# A minibinder for the SET domain of SETD7

The starting design is an 84-residue helical minibinder that lays helix 1 against the SET domain of the histone-lysine N-methyltransferase SETD7 from Halocynthia roretzi. All structures and outcomes here are computed, and none is measured.

Target sequence: ELVYAAPSKIPNAGEGLYAKCDVDQDTVMAFYNGVRLKQDEVENRDWSQNSNTISLTDDIAIDVPEEYVSTDNYCASLGHKVNHSFDPNCRYDIYQHPRFGFIKCVRTIRGVSEGDELTVHYT

Starting design: QSPPLNKYVLRRFLRRLSEVDEEELEELAEAAEEGDIEGFKDLLYEAFPDDEDLLDYIFENYDEEQIKVFMSYVPEMYEYRKSQ

Backbone model:
Amino acid sequence: ELVYAAPSKIPNAGEGLYAKCDVDQDTVMAFYNGVRLKQDEVENRDWSQNSNTISLTDDIAIDVPEEYVSTDNYCASLGHKVNHSFDPNCRYDIYQHPRFGFIKCVRTIRGVSEGDELTVHYT
Amino acid sequence: QSPPLNKYVLRRFLRRLSEVDEEELEELAEAAEEGDIEGFKDLLYEAFPDDEDLLDYIFENYDEEQIKVFMSYVPEMYEYRKSQ
């Protein structure tokens, strides 16, 4: 396990995700897994429910239901805790998981030191 | 202390902001740097004409501190796009 959750250093971002140790570029740090929904369902429901939802394809989103936001329920699927930066050290990437199929992951785009907050550019 | 921003809303905002033409983005960035919330809001509705649902959600559901966080992303996006 390469990451831990703690309050983000980014203002108004809540929790963030942090490196437990030094890691090299191109390291998968976390998975972004959850329940698959159609994009239309995400757009048409109460948006307060969408805080941890991310696109997987043009038609499908991955959603982390509120009762599963904790680490206990998703095999350390902590990708939803990664915050935005314009100077990120990670990216979202497609990952073919042997058990869950196609999901997203958080992968480093440069070397990262122990204690660094992990960030991605959201667009 | 205000609650964190909804990441779905933030992602939609950033995506639309990335598509705004450079001149409009510069005007938005100037209003944001000045702290002119009402001017920024007016400029956003002009720049995001097909996204009234997003803008309505932002201005109906977030307080001034949270709106300023959205504003703070605009100069950063302007500089980011210039460096790309």
């Amino acid at each position: 396990e390469l990451v831990y959750a703690a309050p983000s250093k980014i203002p108004n971002a809540g929790e963030g995700l942090y490196a437990k140790c030094d890691v090299d570029q191109d390291t998968v740090m976390a998975f972004y897994n959850g329940v698959r929904l159609k994009q239309d369902e995400v757009e048409n429901r109460d948006w307060s429910q969408n805080s941890n939802t991310i696109s997987l394809t043009d038609d499908i989103a991955i959603d982390v239901p509120e009762e599963y936001v904790s680490t206990d329920n998703y095999c350390a699927s902590l990708g939803h805790k990664v915050n935005h930066s314009f100077d990120p050290n990670c990216r979202y990437d497609i990952y073919q998981h042997p058990r869950f199929g196609f999901i997203k992951c958080v992968r480093t785009i440069r070397g990262v030191s122990e204690g660094d907050e992990l960030t991605v550019h959201y667009t | 202390q205000s609650p964190p921003l909804n990441k779905y809303v933030l992602r939609r905002f950033l995506r639309r902001l990335s598509e705004v033409d450079e001149e409009e983005l510069e005007e938005l960035a100037e209003a944001a740097e000045e702290g002119d919330i009402e001017g920024f809001k007016d400029l956003l509705y002009e720049a995001f004409p097909d996204d009234e649902d997003l803008l309505d959600y932002i201005f109906e559901n977030y307080d001034e501190e949270q709106i300023k966080v959205f504003m703070s992303y605009v100069p950063e996006m302007y500089e980011y796009r210039k460096s790309q």

In helix 1, Tyr8 rests against target Val42, Trp47 and Asn50, while Lys7, Leu10, Arg11 and Leu14 gather around target Tyr122. Helix 4 also meets target Trp47, helix 5 covers target Phe86, and the N-terminal loop runs beside target Asn12. Residues belong to the binder unless marked as the target's. Each candidate is made from, and compared with, the best design so far, called the template.

## Helix 4 and the outer surface

With p.Asp53Arg + p.Gln66Asn, predicted binding is stronger. Asp53 merely leans on target Trp47. Arginine keeps that contact, forms a salt bridge with target Glu43 and hydrogen-bonds to the backbone of target Glu43 and Arg45. A long, positive side chain plausibly suits this acidic spot better than a carboxylate.

Asn66 adds a hydrogen bond to target Asn12, where glutamine has no lasting contact. Elsewhere, Tyr8 and Arg12 gain polar contacts with target Glu43, and Leu54 meets target Trp47. The credit cannot be divided, and both substitutions enter the template.

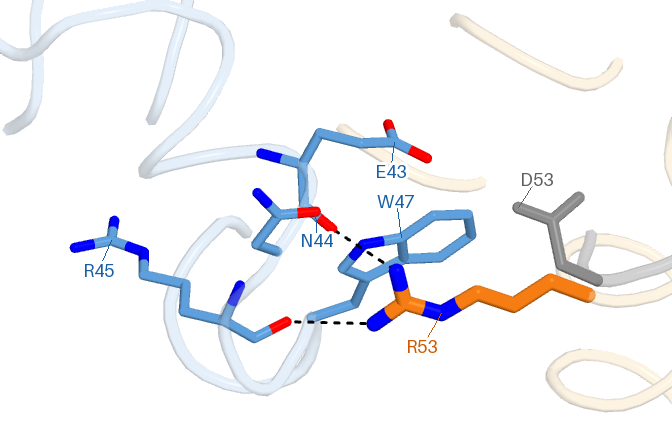
The p.Asp53Arg site, with the old side chain gray, the new one orange, and target Glu43, Asn44, Arg45 and Trp47 blue. These views use one predicted model apiece and draw its polar contacts as dashes; the description keeps to bonds found in a majority of the models.

The candidate p.Glu24Gln + p.Leu43Ala + p.Asp50Asn comes out about level in the prediction. None of these positions holds a contact with the target before or after, and the template stays.

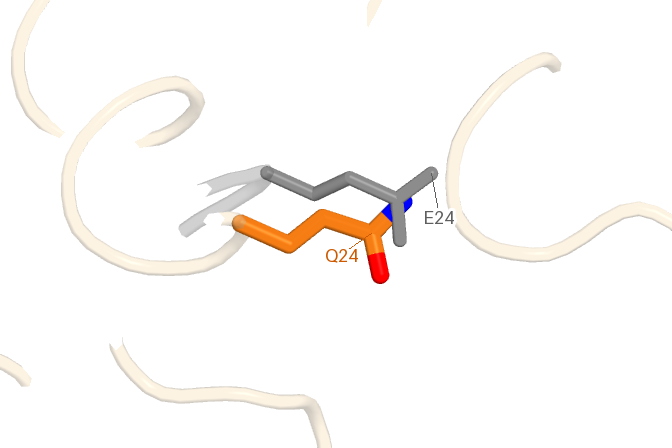
The p.Glu24Gln site, with no target residue near enough to draw.

## Around target Trp47 and Tyr122

Predicted binding is weaker with p.Tyr8Trp + p.Leu14Arg. Tryptophan keeps the tyrosine's packing partners and adds target Thr53, but gives up the hydrogen bond to target Glu43. Arg14 stays against target His84 and Tyr122 and adds a hydrogen bond to the histidine. Leu5 and Asn66 both lose their bonds to target Asn12, so the bulkier pair may shift the binder. Neither substitution is kept.

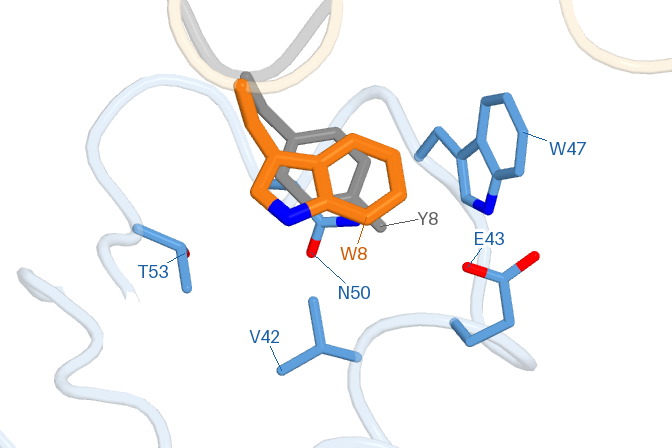
The p.Tyr8Trp site among target Val42, Glu43, Trp47, Asn50 and Thr53.

The combination p.Ala29Lys + p.Tyr57Trp + p.Glu76Gln leaves the prediction essentially unchanged. The larger ring at position 57 reaches target Ser48 as well as Trp47, Gln76 lies on target Phe86 as glutamate does, and position 29 stays out of contact. The template stands.

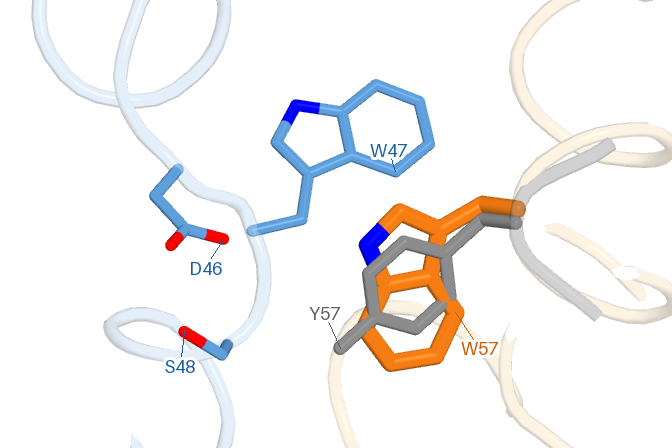
The p.Tyr57Trp site beside target Asp46, Trp47 and Ser48.

With p.Tyr8His + p.Arg11Leu + p.Arg53Ile, the design falls far behind in the prediction and is dropped. His8 gains a backbone hydrogen bond with target Asn50 but loses target Val42 and Glu43. Leu11 retains only target Tyr122, giving up target Ile54 and the arginine's hydrogen bonds to target Tyr92 and the Thr53 backbone. Ile53 keeps target Trp47 but no polar contacts. Aliphatic side chains cannot replace arginine's hydrogen bonds, which probably explains part of the loss.

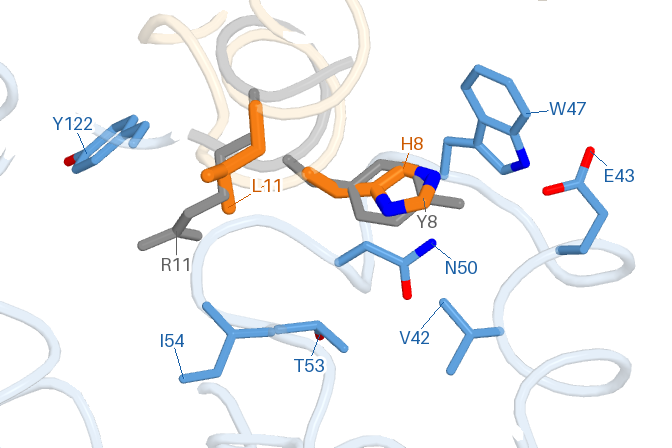
The p.Tyr8His + p.Arg11Leu sites with target Val42, Glu43, Trp47, Asn50, Thr53, Ile54 and Tyr122.

## Helix 5, the N-terminal loop and their neighbors

Predicted binding holds steady under p.Arg15Asp + p.Lys41Arg + p.Glu76Gln, which is not adopted. Position 15 only grazes target Thr123 with either charge, position 41 has no regular partner, and Gln76 again lies on target Phe86.

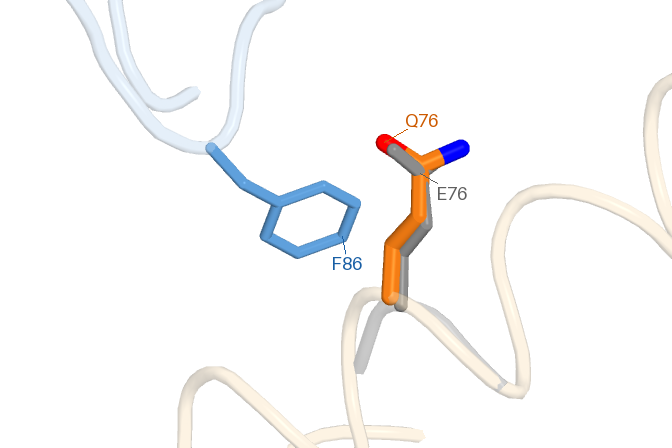
The p.Glu76Gln site next to target Phe86.

The candidate p.Leu5Arg + p.Lys7Asn + p.Tyr73Leu comes out behind in the prediction. Arg5 loses the backbone hydrogen bond with target Asn12. Asn7 trades the lysine's bonds to target Asn83 and the His80 backbone for bonds to target Tyr122 and the Ser51 backbone. Leu73 scarcely reaches target His84 and Phe86, where the tyrosine ring fits closely. Looser contact in both the loop and helix 5 may be responsible, and the template remains.

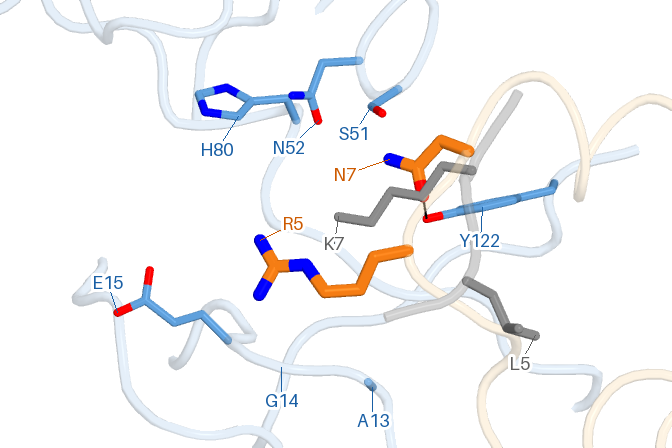
The p.Lys7Asn + p.Leu5Arg sites with target Ala13, Gly14, Glu15, Ser51, Asn52, His80 and Tyr122.

For p.Tyr8Gln + p.Tyr73His, predicted binding is much weaker. Gln8 exchanges target Val42 and Glu43 for target Ser51 and Thr53, while His73 keeps target Phe86 but loses target His84. Arg53 also comes off target Trp47. These smaller, more polar side chains probably cover the two patches less well than tyrosine, and neither is retained.

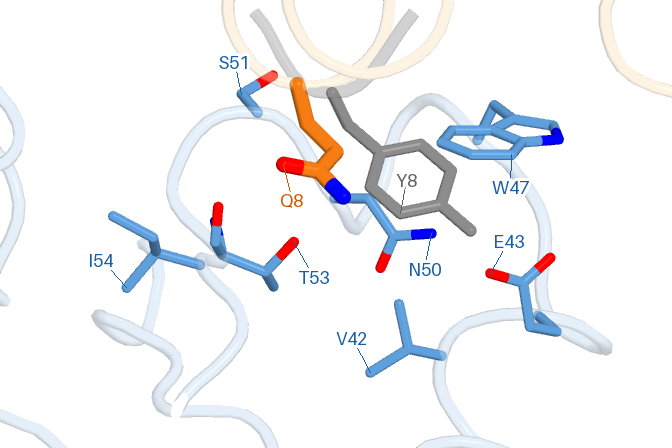
The p.Tyr8Gln site among target Val42, Glu43, Trp47, Asn50, Ser51, Thr53 and Ile54.

The candidate p.Leu5Ile + p.Tyr57Trp + p.Glu76Gln comes out ahead in the prediction. Ile5 preserves the backbone hydrogen bond with target Asn12 and now also nestles against that residue. Trp57 again adds target Ser48 and Gln76 stays on target Phe86, although Lys7 loses its bonds to target His80 and Asn83.

The substitutions at 57 and 76 make no clear difference alongside p.Ala29Lys, which points toward Ile5, whose branched side chain may suit an extended backbone. It is not tested alone, however. All three substitutions join the template.

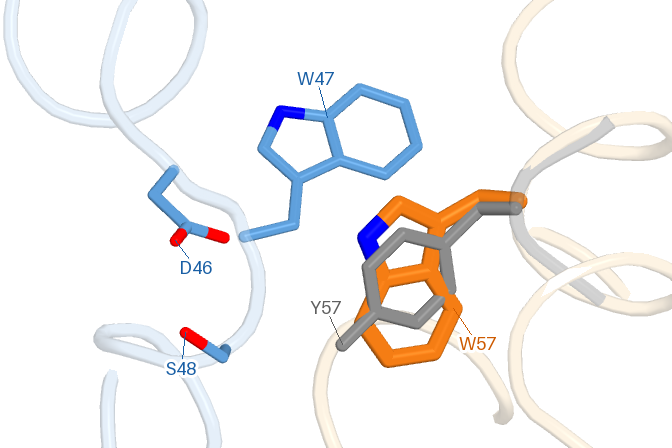
The p.Tyr57Trp site with target Asp46, Trp47 and Ser48.

## Helix 1 and the rim of the interface

The prediction hardly moves with p.Arg15Thr + p.Glu27Ala + p.Asp50Asn, so the template stays. Threonine, like arginine, just brushes target Thr123, and the other two positions form no lasting contacts.

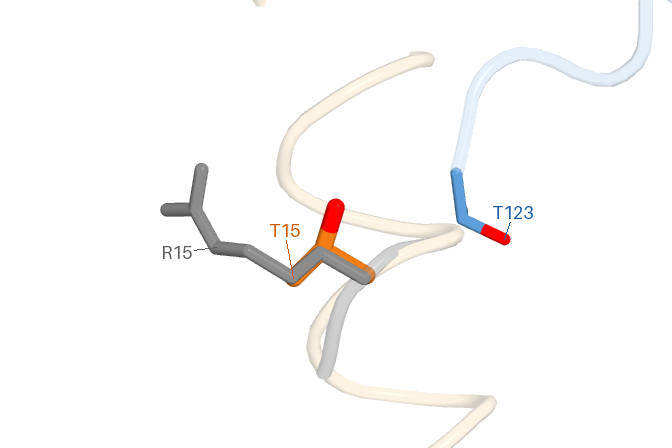
The p.Arg15Thr site near target Thr123.

The pair p.Tyr8Leu + p.Leu14Ala makes predicted binding far weaker and is set aside. Leu8 touches target Asn50 and Thr53 but no longer target Val42 or Trp47. Ala14 reaches target Tyr122 but falls short of target His84. Ile5 also loses its packing against target Asn12, and Arg53 its bond to target Arg45. Shrinking both side chains likely leaves helix 1 poorly seated.

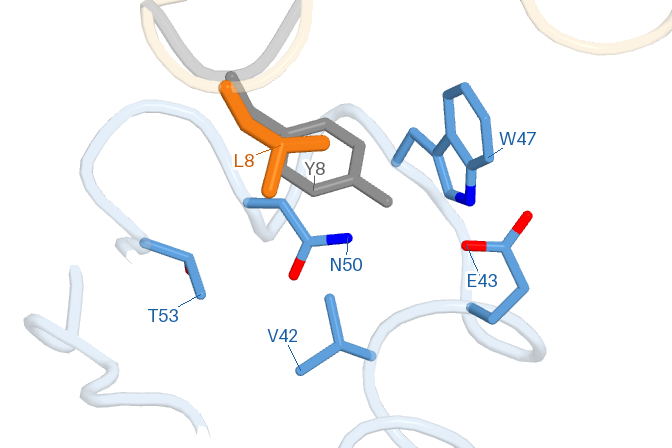
The p.Tyr8Leu site among target Val42, Glu43, Trp47, Asn50 and Thr53.

With p.Arg15Thr + p.Leu55Val + p.Pro75Ile, the design roughly ties the template in the prediction and does not replace it. Thr15 remains marginal, and positions 55 and 75 stay off the target. Lys7 regains its bond to target Asn83, while Tyr73 loses target Phe86.

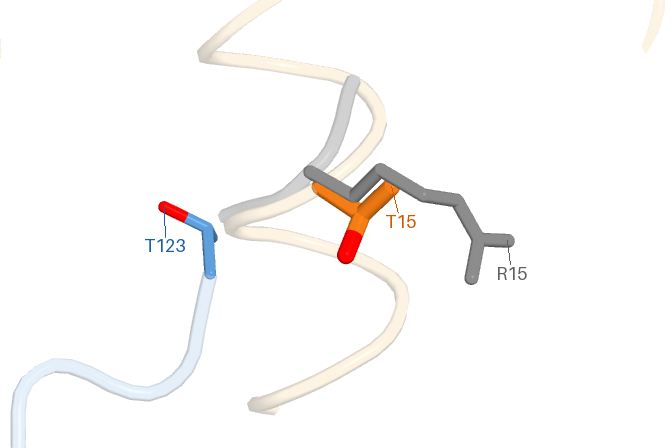
The p.Arg15Thr substitution beside target Thr123.

Predicted binding is much the same for p.Glu23Ser + p.Glu24Gln + p.Val74Ala. None of these residues, old or new, engages the target. The bond from Lys7 to target Asn83 returns without evident benefit, and the template is unchanged.

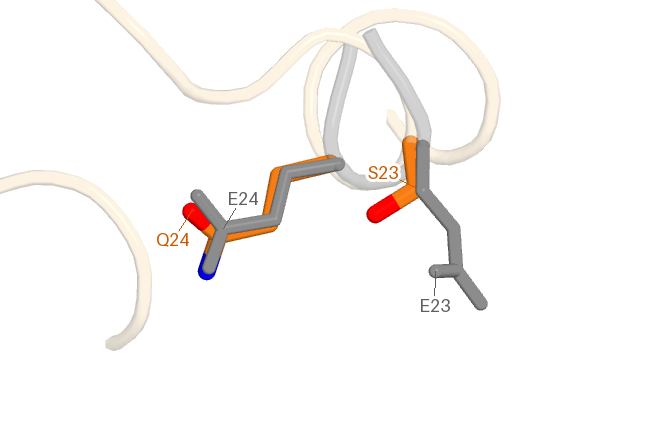
The p.Glu23Ser + p.Glu24Gln sites, with no target residue close enough to show.

The candidate p.Arg15Thr + p.Glu34Ala + p.Pro75Ile finishes about even in the prediction and is not carried forward. Only position 15 skims the target, before and after. Tyr73 again leaves target Phe86, suggesting that this one contact can be spared.

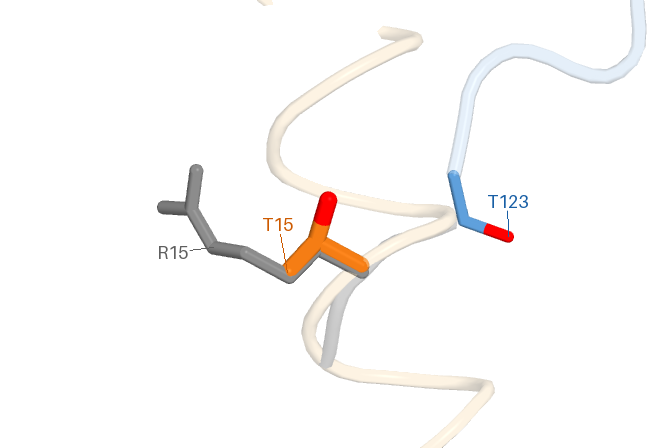
The p.Arg15Thr site and target Thr123.

The pair p.Arg15Thr + p.Glu30Asp has no clear effect on predicted binding. The shortened acid is out of contact like the original, and Thr15 keeps the faint touch on target Thr123. The template stands.

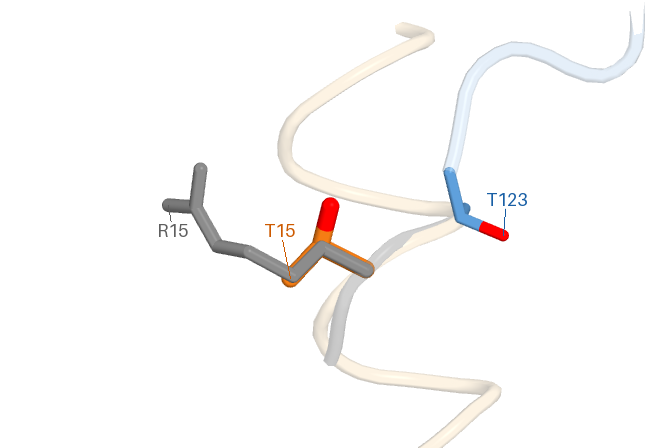
Target Thr123 alongside p.Arg15Thr.

With p.Arg15Thr + p.Glu52Pro, the prediction is on a par with the template, which is retained. Position 15 still grazes target Thr123, and neither residue at 52 holds a target contact. Proline often disrupts helices but appears tolerated here.

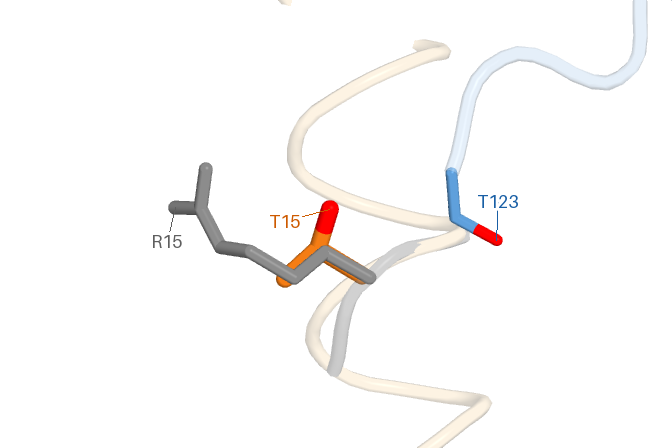
A close view of p.Arg15Thr with target Thr123.

For p.Tyr8Val + p.Arg11Leu + p.Tyr80Leu, predicted binding is weaker. Val8 lies along target Asn50 to Thr53 and leaves target Val42 and Trp47. Leu11 keeps target Ile54 and Tyr122 but lacks the arginine's hydrogen bonds. Leu80 hardly reaches target Phe86 and His121, which the tyrosine covers. New hydrogen bonds from Asn6 and Lys7 apparently do not compensate, and the candidate is dropped.

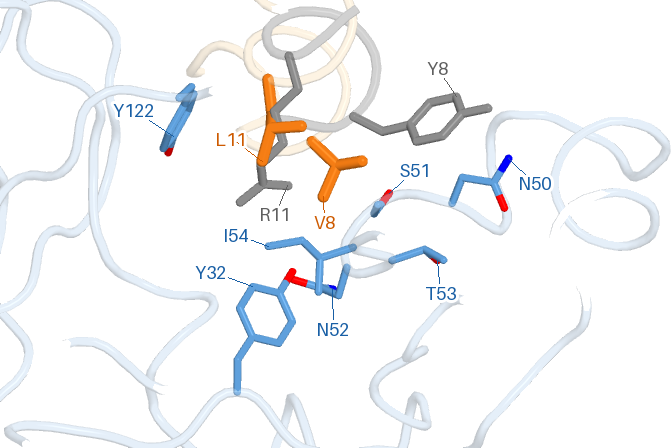
The p.Tyr8Val + p.Arg11Leu sites with target Tyr32, Asn50, Ser51, Asn52, Thr53, Ile54 and Tyr122.

## The whole interface

The best design carries p.Leu5Ile + p.Asp53Arg + p.Tyr57Trp + p.Gln66Asn + p.Glu76Gln. It comes out ahead of the start in the prediction, and its interface is modelled with confidence.

Final design: QSPPINKYVLRRFLRRLSEVDEEELEELAEAAEEGDIEGFKDLLYEAFPDDERLLDWIFENYDEENIKVFMSYVPQMYEYRKSQ

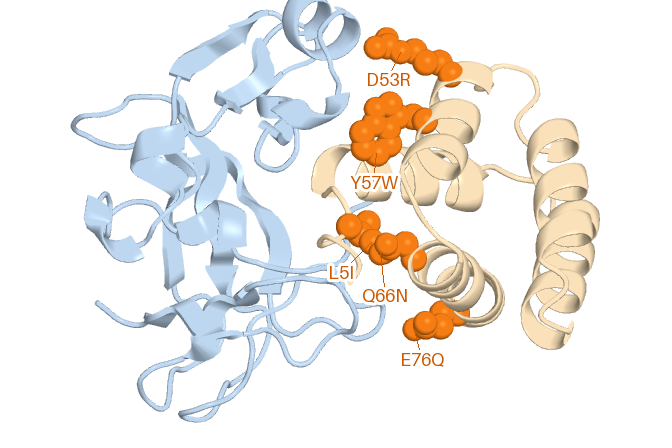
The final complex, with the target pale blue, the binder pale orange and side chains that differ from the start as orange spheres.

The predictions favor a helix 1 with tyrosine at 8 against target Val42 and Trp47, arginine at 11 bonding to target Thr53 and Tyr92, and leucine at 14 spanning target His84 and Tyr122. Every candidate that replaces Tyr8, with a larger or a smaller residue, falls behind, though each also changes something else.

Around that core, they favor isoleucine at 5 against target Asn12, aromatic rings at 73 and 80 near target Phe86, and arginine at 12 and 53 near target Glu43. In the final model, Arg12 supplies the salt bridge, Arg53 bonds to the target backbone, and Asn66 no longer holds a steady contact. Tyrosine or tryptophan appears acceptable at 57, as does glutamate or glutamine at 76.

The predictions argue against combinations that shrink the contacting side chains or replace Arg11 and Arg53 with aliphatic residues. They show little to gain at position 15 or at the tested positions outside the interface.